Substitutions in a nanobody designed against a PadR regulator

The target is a transcription regulator PadR N-terminal domain-containing protein. The site is a mostly helical surface, formed by two stretches far apart in sequence, that mixes charged and hydrophobic side chains.

Target sequence: MPRTPALTSLAVAALALLAEGPTHPYEMYQTLMQRSENRLVKVRPGSLYHTVDRLAWQALVRATGTEREGNRPERTTYEITEKGTLALAERVAEILGTPVNEFPEFPLGLGEAHNLPLETVIALLRKRVGLLRADIAVLDNAIDTVRAKGLPVKYWMDVRYLRTMAEADVAALDALIDDLVSGELSWDEEKHHP

Starting nanobody: QVQLVEYGGGSVQAGGYLRLSCVASGSTLGVGLMGWYRQAPGKERELVASITRNGGTDYADSVKGRFTISRDNAKNTVYLQMNSLKPEDTAVYYCAAIILRFSFPDYWGQGTQVTVSS

In silico complex, binder last:
Amino acid sequence: MPRTPALTSLAVAALALLAEGPTHPYEMYQTLMQRSENRLVKVRPGSLYHTVDRLAWQALVRATGTEREGNRPERTTYEITEKGTLALAERVAEILGTPVNEFPEFPLGLGEAHNLPLETVIALLRKRVGLLRADIAVLDNAIDTVRAKGLPVKYWMDVRYLRTMAEADVAALDALIDDLVSGELSWDEEKHHP
Amino acid sequence: QVQLVEYGGGSVQAGGYLRLSCVASGSTLGVGLMGWYRQAPGKERELVASITRNGGTDYADSVKGRFTISRDNAKNTVYLQMNSLKPEDTAVYYCAAIILRFSFPDYWGQGTQVTVSS
Repeated sequence: MPRTPALTSLAVAALALLAEGPTHPYEMYQTLMQRSENRLVKVRPGSLYHTVDRLAWQALVRATGTEREGNRPERTTYEITEKGTLALAERVAEILGTPVNEFPEFPLGLGEAHNLPLETVIALLRKRVGLLRADIAVLDNAIDTVRAKGLPVKYWMDVRYLRTMAEADVAALDALIDDLVSGELSWDEEKHHP
Repeated sequence: QVQLVEYGGGSVQAGGYLRLSCVASGSTLGVGLMGWYRQAPGKERELVASITRNGGTDYADSVKGRFTISRDNAKNTVYLQMNSLKPEDTAVYYCAAIILRFSFPDYWGQGTQVTVSS
């Protein structure tokens, strides 16, 4: 008997939307984009349709009707099942409680940076910090928006977490750049001959 | 594309009750929850109560135990039962359809006045 794979991130996102109420995949795609969920989950329309079909195959969701409006293509509405509700809860609990190695590329690149000239490394890290600061500004604007709505923190605590981590990232890189610029972190051996 | 119309506002003496309703029409694309906000003169608008499509509710501390939000999905209507009303509950009450996480765009009713006299 084949093992059931863990729900993918897109499957979690789809299932979470269906936990809010019945809908069809076209509307799900629109909602994910409208909520900027593509920041956390790679969302492509074809992948979303395939994901919902797979969830239906697993009995985590079920089709409740197919509608046709004029000459438009048919649209199938899905709803979450009790099994789907349990699966969503179990997967979210697993994600929250069990760290995994996501194999981030930046630490790999940093560990190989000695293969580049010092001034190139400094310039690239400064560019990265600039992009991270732009991301922080976007997250700050998002936080201001949800605070103005008065939404309970439980609906946006992931955004707060992402902002905190981005700020810590900038702080670490600024310190590294300072060490490189000051010479505290040696790049080349001291030159004794020009 | 969502239109929201509030009903049930009015004047009542302290200790009384009112029931607000909000009828939604049009597309609910992207709406994650329905809520009631209020704005007293000179004050910022505040979220009073909210309800998800599957019935999960949240309340402001100032109204817990006195106000109850509910919905009737067949009628596309959200209700706010307001009991034990106090003069400080006096405000314009707005129905809102809210997109969770980031705001693009939220939908608002025109508001209904609730006045609670001593």

All structures and outcomes here are computed predictions rather than measurements, and real binding may differ. Numbering runs sequentially along each chain, without an antibody numbering scheme. Target residues are marked "target", and all others belong to the nanobody. Each mutant is made from, and compared with, the incumbent: the best design so far.

1. Q: What is the predicted binding consequence of Asp58Glu in CDR2? A: Reduced binding. Asp58 rests against target Pro152, forms a salt bridge with target Lys154 and hydrogen-bonds to target Tyr155. The mutant cannot be placed reliably on the target, so its contacts are unknown. Glutamate keeps the charge but adds a methylene group, which suggests that the position of the carboxylate matters. The starting design remains the incumbent.

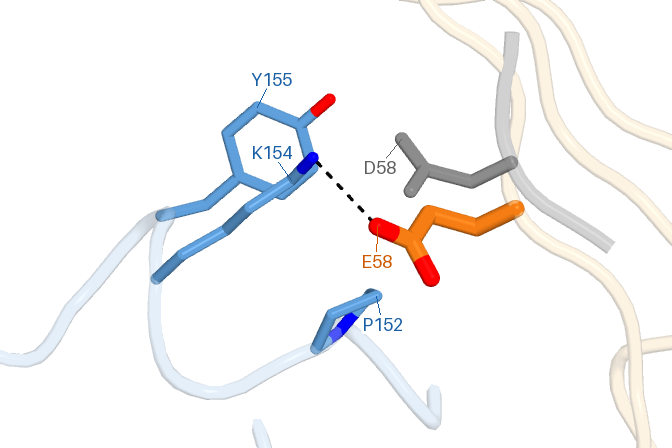
Asp58Glu, with the old side chain in gray, the new one in orange, and target Pro152, Lys154 and Tyr155 in blue. Only one of the repeated predictions is pictured each time, with dashes for its possible hydrogen bonds; the text counts only contacts that most of the models share.

2. Q: Which direction does the modelled affinity move with Ser103Ala in CDR3? A: Nowhere much; it stays about the same. Ser103 only grazes target Thr145 and Lys149, and alanine only grazes target Gln34. Phe104 takes over from Ile99 in contacting target Gln34, while Phe102 leaves target Arg35. The serine hydroxyl appears to contribute little, and the substitution is not kept.

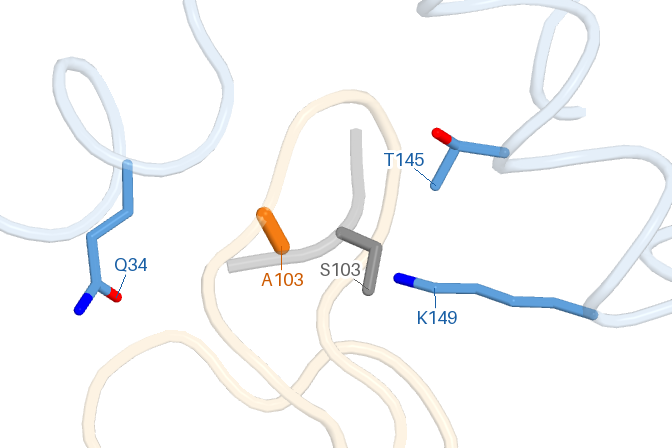
Ser103Ala beside target Gln34, Thr145 and Lys149.

3. Q: Is the mutant with Gly32Asn in CDR1 and Leu100Ile in CDR3 expected to bind worse? A: No, better. Gly32 hardly reaches the target, whereas asparagine lies against target Arg35. Isoleucine keeps leucine's contact with target Tyr155 and exchanges target Arg35 for the hydrophobic target Leu151. Thr52 also meets target Tyr155, although Arg53 comes near the like charge of target Arg35. Fuller packing may outweigh that repulsion, but this comparison cannot divide the credit. Both substitutions enter the incumbent.

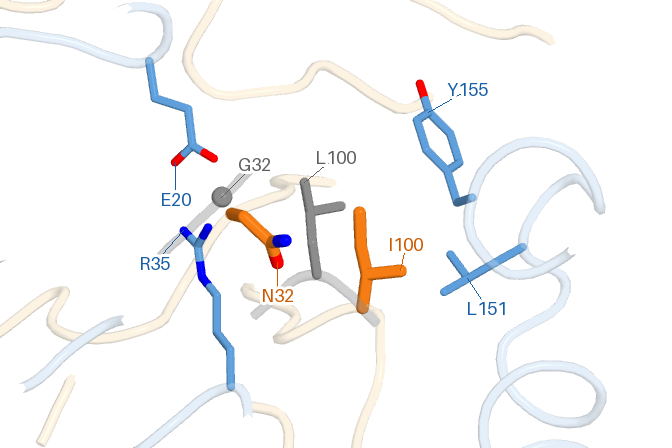
Gly32Asn and Leu100Ile with target Glu20, Arg35, Leu151 and Tyr155.

4. Q: What do Asn32Gly and the CDR3 substitution Arg101Lys together mean for predicted binding? A: Reduced binding. Returning to glycine removes the packing of Asn32 against target Arg35, and Thr52 loses target Tyr155. Arg101 forms salt bridges with target Glu37 and Asp158; lysine, with its smaller charged group, keeps only the second and leans on target Arg35. Either substitution could be responsible, and neither is kept.

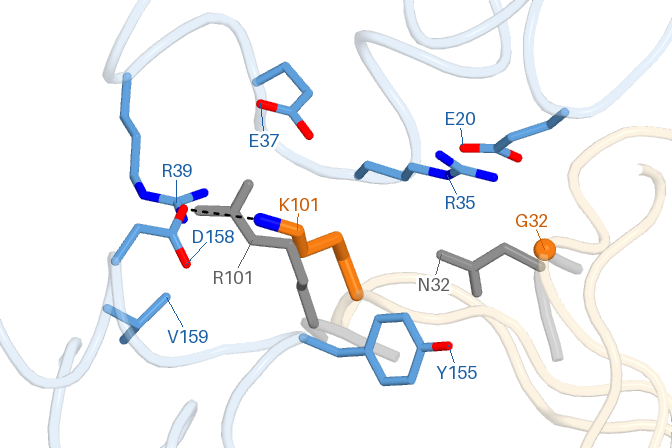
Asn32Gly and Arg101Lys among target residues including Glu20, Arg35, Glu37 and Asp158.

5. Q: Which way does the computed affinity move with Asn54Asp in CDR2? A: Downward. Asn54 sits at the rim, brushing target Ala19 and Glu20, and the mutant has no dependable bound arrangement. A new negative charge near target Glu20 could be repulsive, though such light contacts do not establish the cause. Asn54 stays.

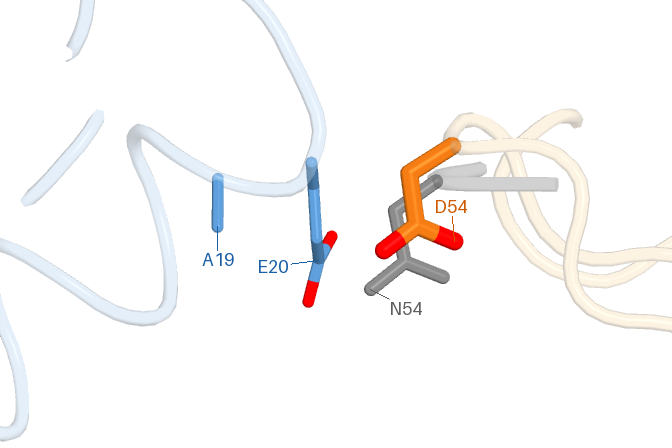
Asn54Asp near target Ala19 and Glu20, with the mutant laid onto the earlier design's pose.

6. Q: Is the Asn32Ala mutant predicted to bind worse? A: Yes, worse. Where asparagine packs against target Arg35, alanine only skims target Glu20 and Arg35. Ile99 also loses target Gln34, and Ile100 loses target Leu151. Arg53 no longer sits close to target Arg35, but that relief apparently does not compensate. A methyl group seems too small to do asparagine's job, and the incumbent keeps Asn32.

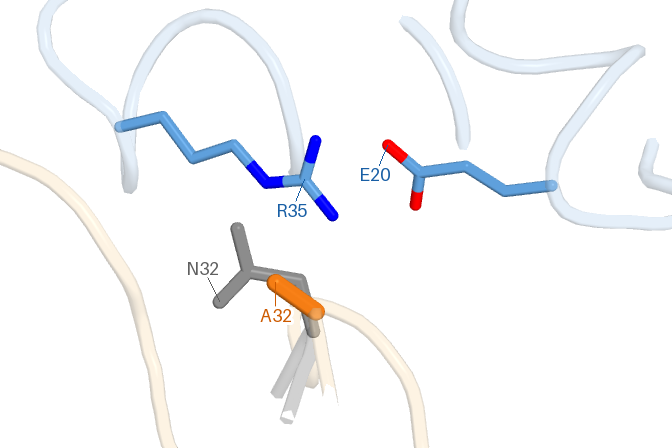
Asn32Ala beside target Glu20 and Arg35.

7. Q: What is the expected binding consequence of Asp58Glu combined with Ile99Ser in CDR3? A: Reduced binding. Glu58 retains the contact with target Pro152 and the salt bridge to target Lys154, but lacks the hydrogen bond to target Tyr155. Ser99 preserves a backbone hydrogen bond to target Lys149 while giving up isoleucine's packing against target Gln34. Leu29 and Arg53 find new contacts, while Asn32 and Thr52 lose theirs. Asp58Glu was already unfavorable alone, so the cost of serine is uncertain. Neither is kept.

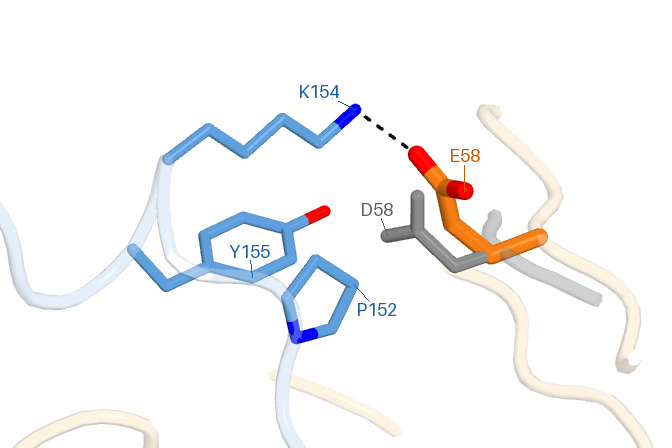
Asp58Glu with target Pro152, Lys154 and Tyr155.

8. Q: Which direction does the predicted affinity take with Ile100Gly? A: Neither; it roughly stays put. Packing against target Leu151 and Tyr155 disappears with the side chain, but the loop rearranges. The backbones of Gly100 and Ser103 replace that of Ile99 in bonding to target Lys149, Arg101 bonds to the backbone of target Tyr155, and Phe102 reaches target Val146. These gains plausibly offset the lost packing and some lost CDR1 contacts. The incumbent retains Ile100.

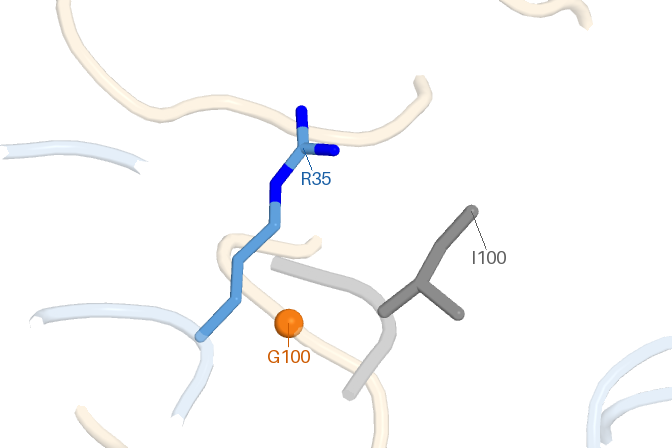
Ile100Gly and target Arg35, with the old binder laid onto the new pose.

9. Q: Is the mutant with Gly56Ile in CDR2 and Arg101Gly expected to bind worse? A: No, better. Gly56 has no consistent contact, and isoleucine just reaches target Lys154 and Tyr155. Gly101 gives up the salt bridges to target Glu37 and Asp158, and Ile99 loses target Gln34, yet the backbone of Phe102 gains a hydrogen bond to target Ser36. Glycine may let the loop settle more comfortably, although the pair alone cannot show which substitution helps. Both are carried forward.

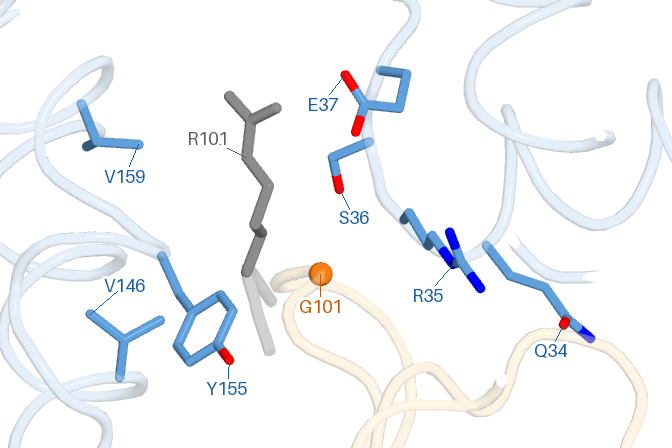
Arg101Gly among target residues including Gln34, Arg35, Ser36 and Glu37.

10. Q: What is the modelled binding consequence of Asp58Trp with Ser103Phe? A: Reduced binding. Tryptophan still lies against target Pro152, but makes neither the salt bridge to target Lys154 nor the hydrogen bond to target Tyr155, which also loses its contact with Thr52. Phe103, like serine, only brushes target Ser36. The missing carboxylate is the likelier cause, though it is not isolated here. The incumbent stands.

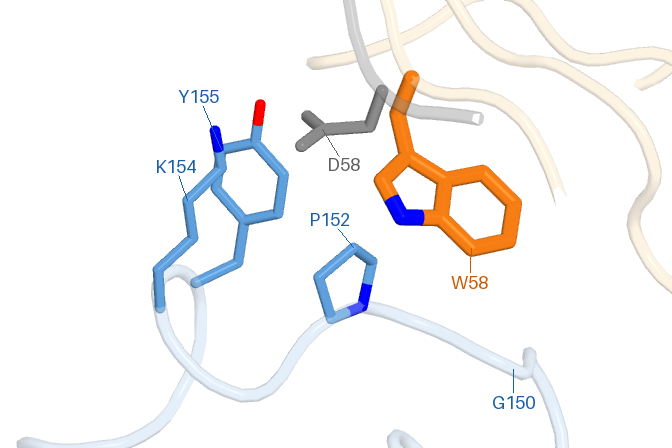
Asp58Trp with target Gly150, Pro152, Lys154 and Tyr155.

11. Q: Which way does the predicted affinity move with Asn32Glu and the CDR3 substitution Phe102Val? A: Downward. Phe102 spans target Ser36, Arg39, Ala142 and Val159. The smaller valine holds only target Ala142 and loses the backbone hydrogen bond to target Ser36. Glu32 still contacts target Arg35 but brings its negative charge near target Glu37. Lost aromatic surface and repulsion may both contribute, and neither substitution is kept.

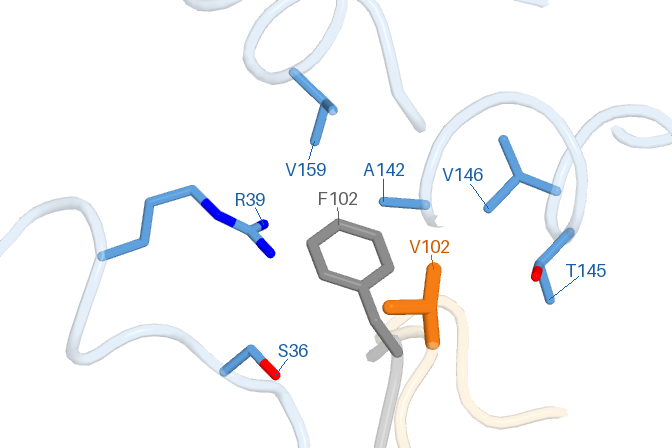
Phe102Val among target residues including Ser36, Arg39, Ala142 and Val159.

12. Q: Is the CDR1 mutant with Gly30Ser and Asn32Asp predicted to bind worse? A: Yes, worse. The Gly30 backbone hydrogen-bonds to target Gln34 and Arg35, whereas serine bonds only to the first. Asp32 gains a salt bridge with target Arg35 but also sits near the acidic target Glu20. Leu29 loses target Gln30, and Phe102 loses its bond to target Ser36. The new ion pair apparently cannot pay for these changes, and the incumbent is unchanged.

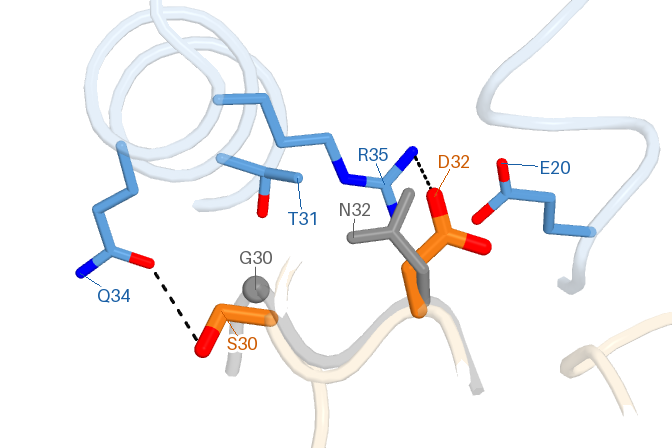
Gly30Ser and Asn32Asp with target Glu20, Thr31, Gln34 and Arg35.

13. Q: What do Leu29Gly and Asn32Met, both in CDR1, mean for computed binding? A: Reduced binding. Leu29 lies along a helix, against target Glu27, Gln30 and Gln34, and glycine leaves only glancing contact. Methionine maintains the packing against target Arg35. Two backbone hydrogen bonds vanish, from Val31 to target Arg35 and from Phe102 to target Ser36, while Phe104 shifts from target Gln34 to target Val146. Losing leucine's surface is a plausible cause, but methionine may share the blame. Both are dropped.

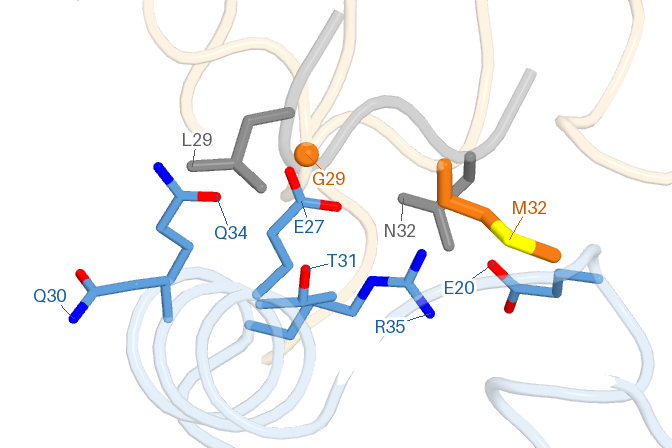
Leu29Gly and Asn32Met among target residues including Glu27, Gln30, Gln34 and Arg35.

14. Q: Which direction does the expected affinity move with Arg53His in CDR2 and Gly101His? A: Downward. His53 keeps the contact with target Glu20, adds a hydrogen bond to its backbone and removes a like-charge pairing with target Arg35. His101 packs against that same target arginine, which glycine only skims. However, Asn32 loses its packing there, and the backbone bonds from Gly30 to target Gln34 and from Phe102 to target Ser36 disappear. The local gains may come at the neighbors' expense. Neither histidine is kept.

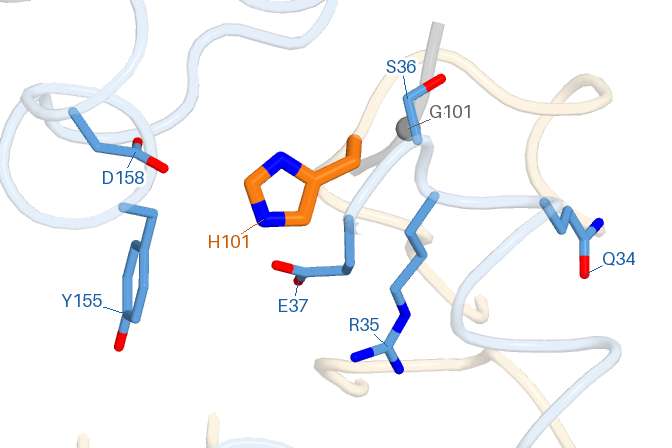
Gly101His among target residues including Gln34, Arg35, Ser36 and Glu37.

15. Q: Is the Gly101Arg mutant predicted to bind worse? A: Yes, worse. Arginine restores the salt bridges to target Glu37 and Asp158 and contacts target Arg35, while Asn54 and Asp58 gain contacts too. Yet Phe102 loses its backbone bond to target Ser36. This single reversal shows that the predictions prefer glycine to arginine here, perhaps because loop geometry matters more than ion pairs that must compete with water. Gly101 stays.

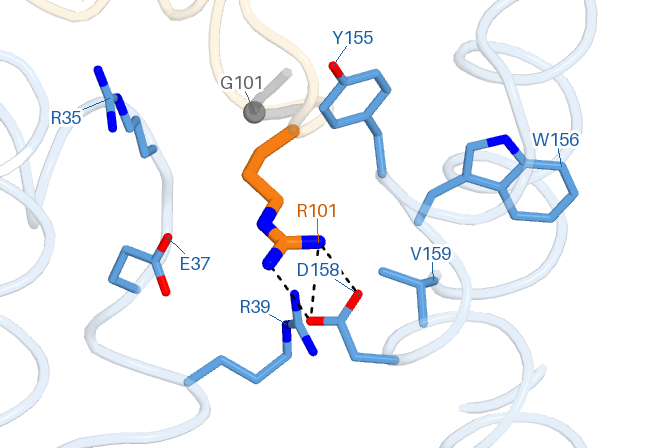
Gly101Arg among target residues including Arg35, Glu37, Arg39 and Asp158.

16. Q: What is the predicted binding consequence of Thr52Leu in CDR2? A: Enhanced binding. Both side chains contact target Tyr155, but leucine offers the ring more nonpolar surface, which may explain the gain. Asp58 now packs against that ring too, Ile98 meets target Lys149, and Arg53 forms a salt bridge with target Glu20. In exchange, Leu29, Gly30 and Val31 give up some contacts. This mutant becomes the incumbent.

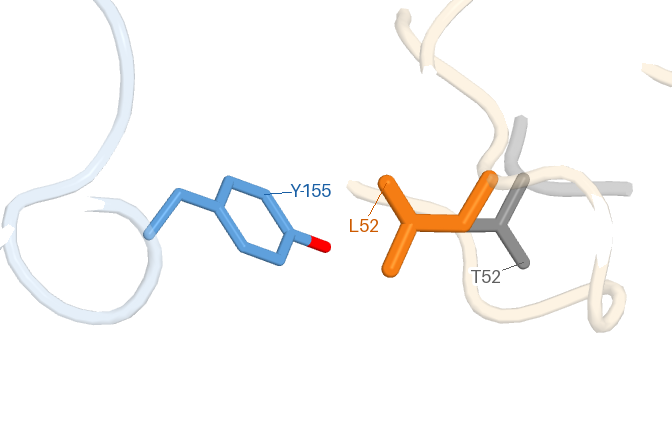
Thr52Leu beside target Tyr155.

17. Q: Which way does the modelled affinity move with Arg53Ser and Asp58Asn? A: Steeply downward. Arg53 pairs with target Glu20 and Asp58 with target Lys154, so CDR2 holds both stretches of the site through opposite charges. Neutral replacements cannot form either salt bridge, which could explain the large drop. The mutant yields no trustworthy complex, however, and the two effects cannot be separated. The incumbent stands.

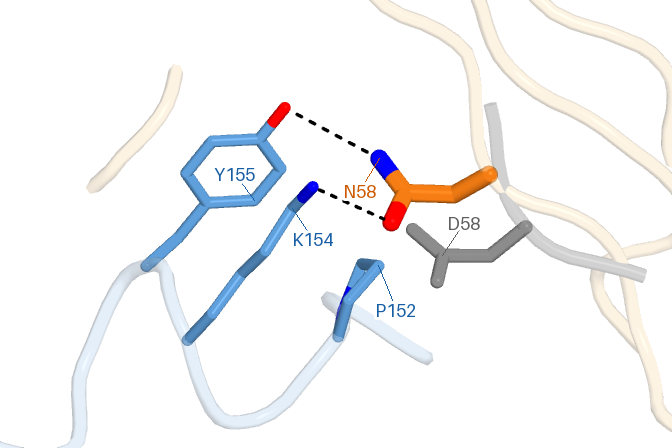
Asp58Asn with target Pro152, Lys154 and Tyr155.

The best design overall is mutant 16, which carries Gly32Asn, Thr52Leu, Gly56Ile, Leu100Ile and Arg101Gly. It is predicted to bind far better than the starting nanobody, and its interface is modelled with moderate confidence.

Final sequence: QVQLVEYGGGSVQAGGYLRLSCVASGSTLGVNLMGWYRQAPGKERELVASILRNGITDYADSVKGRFTISRDNAKNTVYLQMNSLKPEDTAVYYCAAIIIGFSFPDYWGQGTQVTVSS

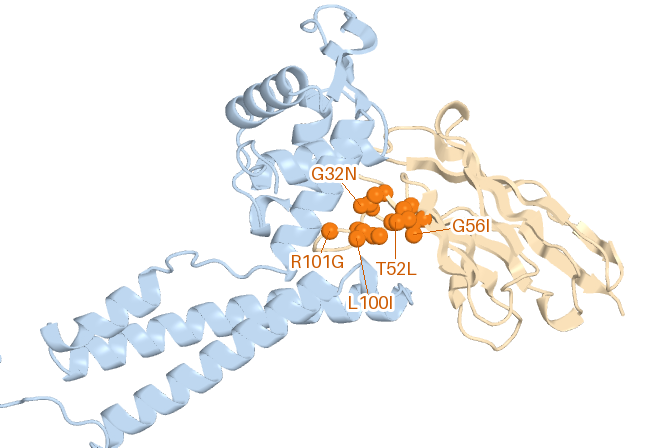
The whole final complex, with the target in pale blue, the nanobody in pale orange and the side chains that differ from the start as orange spheres.

In CDR2, the predictions favor a hydrophobic leucine at position 52 against target Tyr155, and a short acid at 58 that reaches both target Lys154 and Tyr155. Arg53 complements target Glu20, though it is never varied alone. In CDR1 they favor neutral, polar Asn32 against target Arg35 and, on the weaker evidence of paired substitutions, Leu29 for packing and Gly30 for backbone hydrogen bonding.

In CDR3 they favor glycine at 101, whose backbone bonds to target Arg39 in the final model, and probably a large aromatic at 102, which there contacts target Ser36, Arg39, Val138 and Leu139. Phe104 covers target Val146, Trp156 and Val159, while Ile98, Asp106 and framework Tyr37 surround target Lys149, but alternatives at these positions are untested. Positions 100 and 103 look more tolerant, and the contribution of Ile56 is unresolved.

The predictions argue against lengthening Asp58 or removing its charge, placing an acid at 54, shrinking Asn32, or putting a bulky residue at 101. They also caution against adding a salt bridge where it costs the neighboring residues their backbone hydrogen bonds to the target.